Designing a minibinder against mouse Cystatin-11

Target, mouse Cystatin-11: KTFIRIEEVSALESSVKETLEYVTDEYNKKSEDLYNFRILRILKIMKQVTGHLEYHITVEMQRTTCLKTETSLCDIQKGELHKKIQCYFSVYAIPWVEVFKILKKNCTDIS

Starting binder: QPPPPDFESEEELTRHMMNQFMDALEKRAKKEKSPKAFKAFVEKQAKDLRENLKDILEAFAEAQ

The predicted pose of the binder on its target:
Amino acid sequence: KTFIRIEEVSALESSVKETLEYVTDEYNKKSEDLYNFRILRILKIMKQVTGHLEYHITVEMQRTTCLKTETSLCDIQKGELHKKIQCYFSVYAIPWVEVFKILKKNCTDIS
Amino acid sequence: QPPPPDFESEEELTRHMMNQFMDALEKRAKKEKSPKAFKAFVEKQAKDLRENLKDILEAFAEAQ
């Protein structure tokens, strides 16, 4: 905990993919929206390495055609139901023990 | 000056991470009834450990 390394990383890293899935699932679980959102664009990912990982993730998400109870592949809403948000997530992560926790979340509508 | 690392050696840090990994396997083994599902869990956790152990040890060495 007394050592820190911070670097920008890509979504190709396995731990990043797991973290993105985690934040998407958590966002949709807690959202009051009728439909699920999906990440369509990754703006920035910073990885902070100590005795564990912390990810700082900025993404664009869009409302899909799937209701929150659906798990299939979902198209993006068009027309009046279209909604696009930019979200920042700060995530505490120890992927090798399946521990993930959102520390901070901030989302704004950018439609 | 950066603060000294919490661990005294790479061996201590590695042992800590291995203990975390083994703990996770033991906890899952107690509740997982499917041998196929347990094997998949072990393989995934091992992959995650392998990938991150290098990064964490490198960060530790850089702080020395």

Every structure and binding outcome here was predicted by computer, and none was measured in an assay.

1. The first design made the changes P4I/H16Y/D55E. Binder P4 had grazed target T2, H16 had no stable partner, and D55 had formed salt bridges with target R5 and K47. Together the changes seemed to enhance predicted affinity, and this design became the parent. The new isoleucine lay against target T2, I4 and T50, while Y16 brushed target G51. E55 kept only the bridge to target K47. Better loop packing may have helped, but no change was isolated.

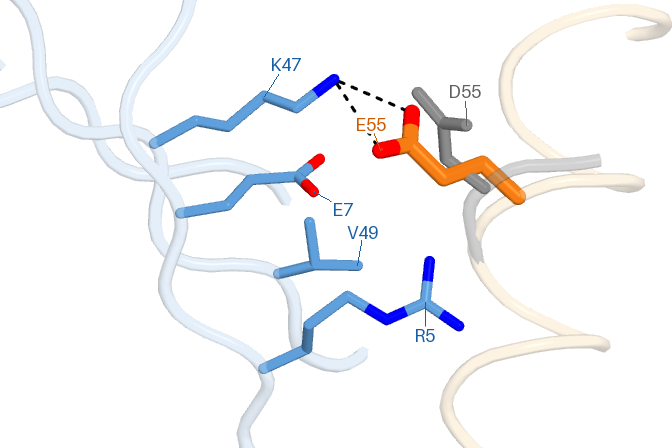
D55E beside target R5, E7, K47 and V49, with the old side chain gray, the new one orange and target residues blue. Here and below, any dashes link polar atoms that lie close in one sampled model; the text goes by what most predictions agree on, which may be fewer bonds.

2. F21L altered a residue on the binder's first helix that had only skimmed target W96 and V97. With leucine swapped in, predicted binding ended up much like that of the parent, which was kept. Leucine skimmed the same pair, suggesting that the ring had added little.

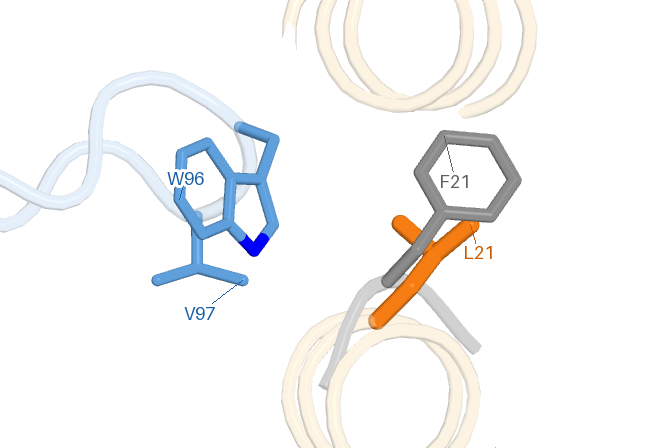
F21L near target W96 and V97.

3. A59F enlarged an alanine on the second helix that had rested against target F3 and R5. The change proved informative, because it severely impaired predicted binding, and it was dropped. The binder could not be placed reliably, leaving no contacts to interpret, though the ring may have crowded a snug spot.

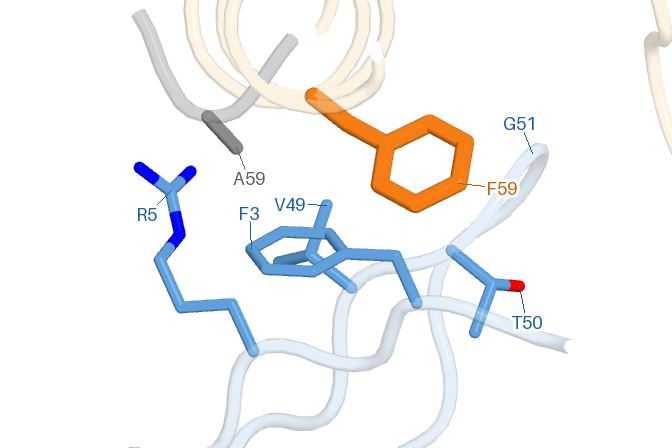
A59F among target F3, R5 and V49.

4. E55K/E62K reversed two binder charges. E55 had paired with target K47, close to the target's acidic E7 and E13, and E62 with target R5. This design was predicted to bind far more loosely and was discarded. No dependable complex emerged. Turning both salt bridges into repulsions was the likely cause, although each change's share remained unknown.

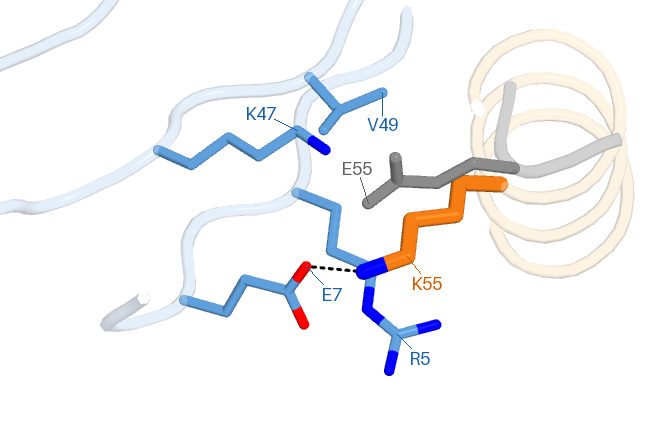
E55K beside target R5, E7 and K47.

5. A59W returned to the alanine lying against target F3 and R5. It appeared to diminish predicted affinity, so the parent stayed. Tryptophan hydrogen-bonded to the target's F3 backbone and spread over its F3, R5, V49, T50 and G51, but the binder's N-terminal loop lost touch with target T2, I4 and L103. As with phenylalanine, the bulk probably disturbed how the binder sat.

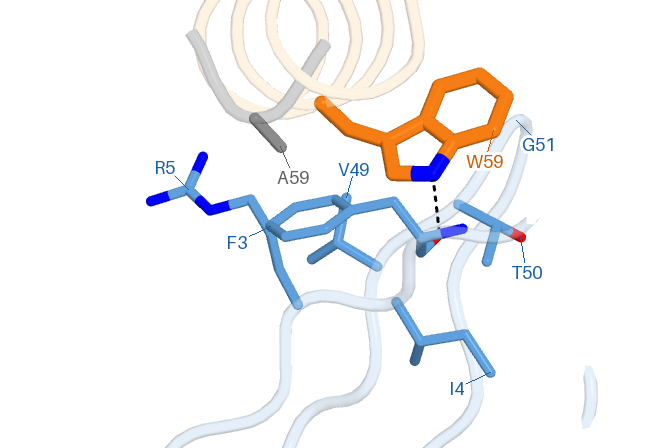
A59W among target F3, R5, V49, T50 and G51.

6. P2F replaced a loop proline that had leaned on target Y92 and L103. With phenylalanine there, modelled affinity came out about level, and the change was not kept. F2 touched target H52 and Y92 and made a backbone hydrogen bond to target E54, apparently an even trade.

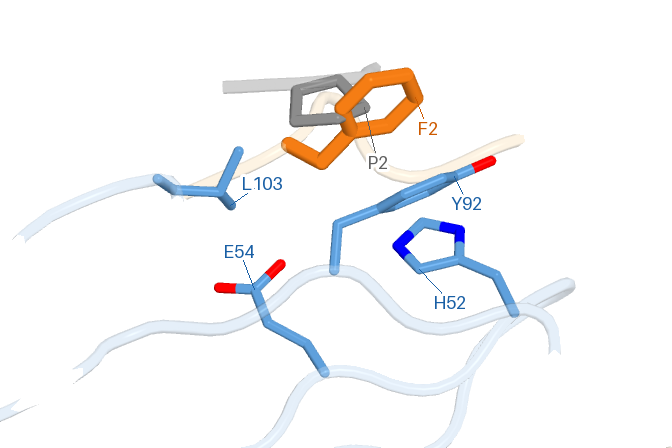
P2F near target H52, E54, Y92 and L103.

7. In Q1Y/P5L/F60W, binder Q1 had grazed target E54 and L103, P5 had rested on target G51, and F60 on target F3. The combination sharply impaired predicted binding and was set aside. With no trustworthy arrangement of the complex, contacts could not explain the drop or assign it to one change.

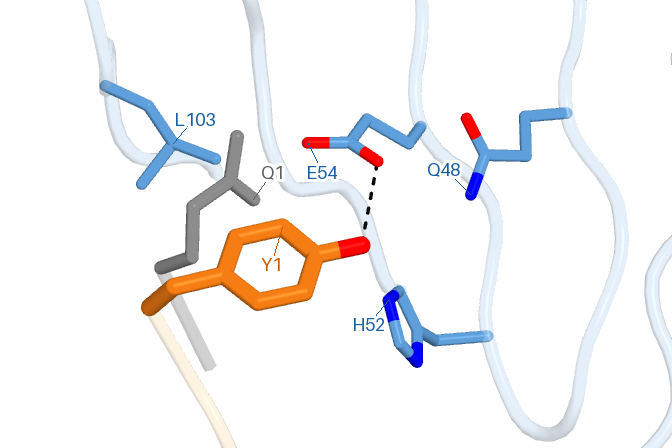
Q1Y near target Q48, H52, E54 and L103.

8. K47S shortened the binder's own K47, which had lightly touched target S14. This version was predicted to hold the target more loosely, so lysine stayed. Serine found no lasting partner, and the loss of so faint a contact did not readily explain the result.

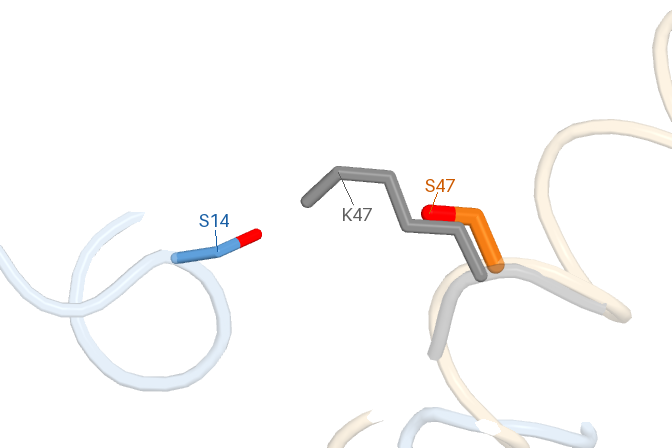
Binder change K47S near target S14.

9. Next came I4N/D6S/R50E. Binder I4 had lain against target T2, I4 and T50, D6 had touched target K1 and T2 and hydrogen-bonded to the K1 backbone, and R50 had no regular partner. The changes seemed to leave predicted affinity intact, and the parent remained. N4 hydrogen-bonded to target T50 and S6 to target T2, while E50 stayed unengaged. Losses elsewhere, including binder Q20's hydrogen bond to target W96, may have offset any gains.

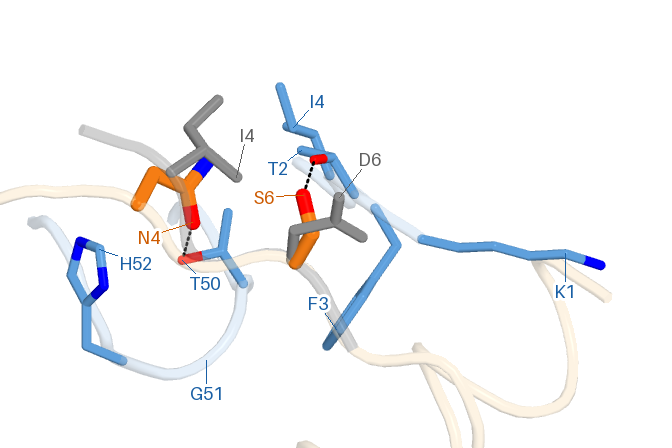
I4N and D6S beside target K1, T2, T50 and H52.

10. D6S alone replaced the aspartate lying against target K1 and T2. With serine swapped in, the design ended up a stronger predicted binder and became the parent. S6 kept the hydrogen bond to the target's K1 backbone but added nothing, so contacts did not explain the gain. The other two changes in the previous design had apparently masked it.

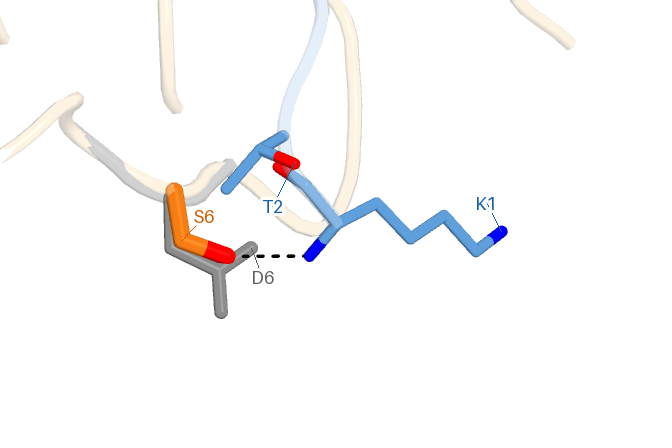
D6S beside target K1 and T2.

11. P5N/M17L/D48H altered P5, which had touched target G51, and M17 and D48, which had both pressed on target W96. D48 also sat near the like-charged target E18. The set impaired predicted binding and was not carried forward. N5 hydrogen-bonded to target K1, H48 did so to target S14, S15 and E18, and L17 stayed on target W96. However, the binder's loop let go of target T2, Y92 and L103, perhaps outweighing the new bonds.

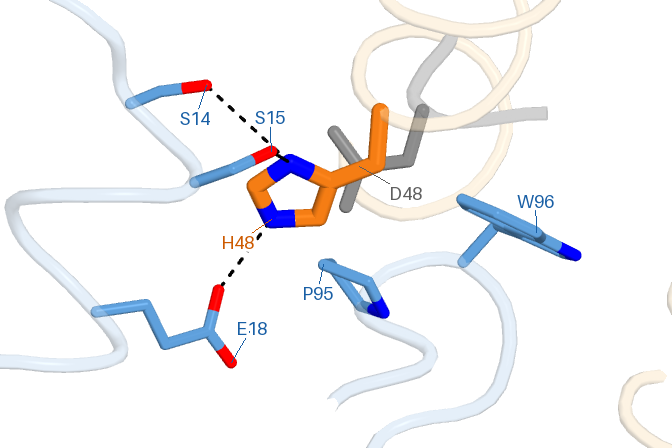
D48H among target S14, S15, E18, P95 and W96.

12. F41W/D48K changed F41, which had rested on target E98, and the same aspartate beside target E18 and W96. This pair was predicted to bind the target more tightly and joined the parent. W41 added a hydrogen bond to target E98. K48 stayed against target W96 and took over binder K44's salt bridge with target E18. Both the indole's hydrogen bond and the switch from repulsion to attraction could have helped, but neither was tested alone.

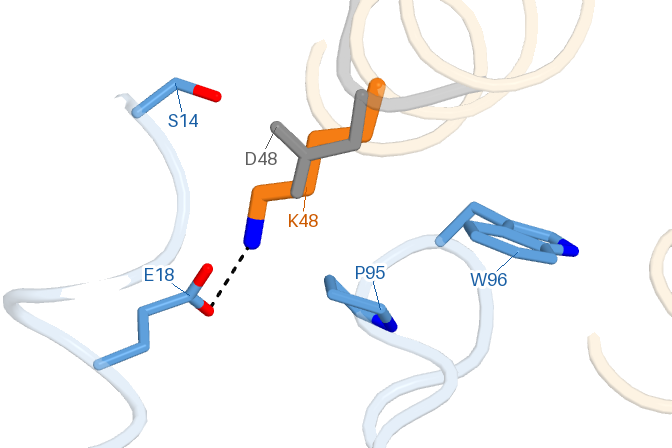
D48K among target S14, E18, P95 and W96.

13. S6A/Q45H replaced two hydrogen-bonding residues: S6 had reached the target backbone at K1, and Q45 at P95 and W96. Predicted affinity seemed largely unchanged, so the parent stood. A6 merely touched target K1, while H45 lay against target W96 and hydrogen-bonded to target E98. That bond, plus a salt bridge from binder R28 to the same glutamate, may have made up for the lost backbone bonds.

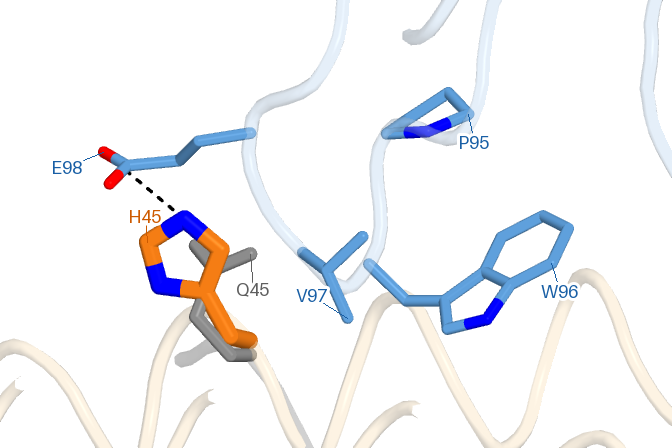
Q45H beside target P95, W96, V97 and E98.

14. I56Q put a polar side chain where isoleucine had nestled against target F3, G51 and W96. With glutamine in place, the design ended up a slightly stronger predicted binder and became the parent. Q56 lay against target V49 and G51 and hydrogen-bonded to the target backbone at G51 and H52. Its amide probably satisfied backbone groups that isoleucine could not.

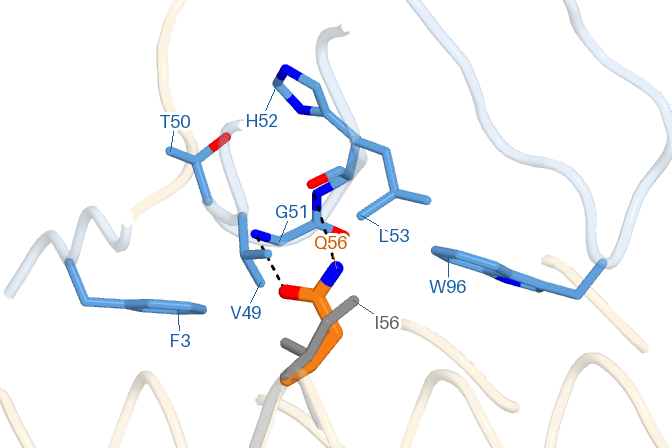
I56Q among target F3, V49, G51, H52 and W96.

15. I4N alone changed the loop isoleucine, which by then rested only on target T2. This design was predicted to bind about as tightly as the parent, which was retained. N4 touched target T50 instead, while binder P2 left target Y92 and L103 and binder Q1 picked up the latter. The loop seemed able to exchange these contacts at little cost.

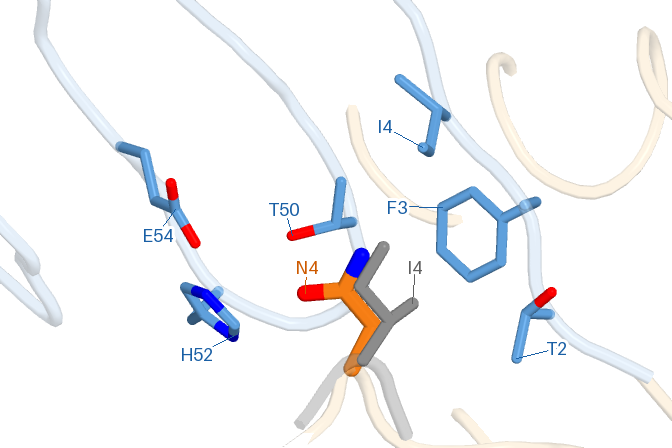
Binder change I4N near target T2, T50 and H52.

Design 14 was the best overall, carrying P4I/D6S/H16Y/F41W/D48K/D55E/I56Q. It had a confidently modelled interface and was predicted to bind far better than the starting binder.

Final binder: QPPIPSFESEEELTRYMMNQFMDALEKRAKKEKSPKAFKAWVEKQAKKLRENLKEQLEAFAEAQ

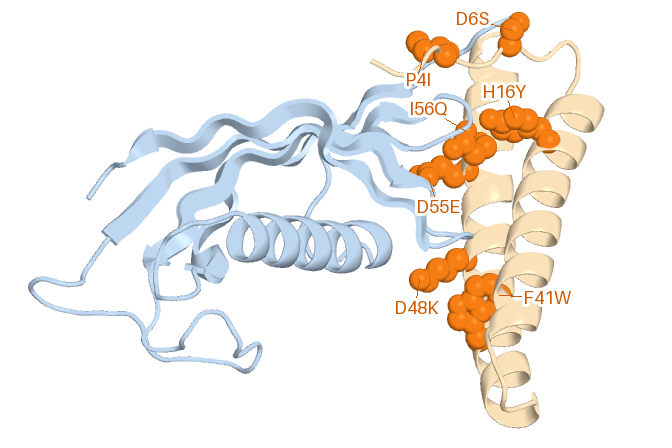
The final complex, with the target pale blue, the binder pale orange and side chains that differ from the start as orange spheres.

The predictions favored a binder that covered two target aromatics. Binder M17, K48, L49 and N52 surrounded target W96, with Q20 supplying a hydrogen bond, while the nonpolar F7, L13, A59, F60 and A63 covered target F3. Position 59 did best as a small alanine.

Around that core, the favored design matched charges, with acids at 55 and 62 facing target K47 and R5, and lysine at 48 facing target E18. It also offered hydrogen bonds, from tryptophan at 41 to target E98 and from serine at 6 and glutamines at 45 and 56 to the target backbone. Of the retained changes, only D6S and, slightly, I56Q were shown to improve predicted binding alone.

The predictions argued against large aromatics at 59, lysines at both 55 and 62, serine at binder position 47, and the combinations Q1Y/P5L/F60W and P5N/M17L/D48H. Extra contacts at one position were a poor guide when they came with losses elsewhere.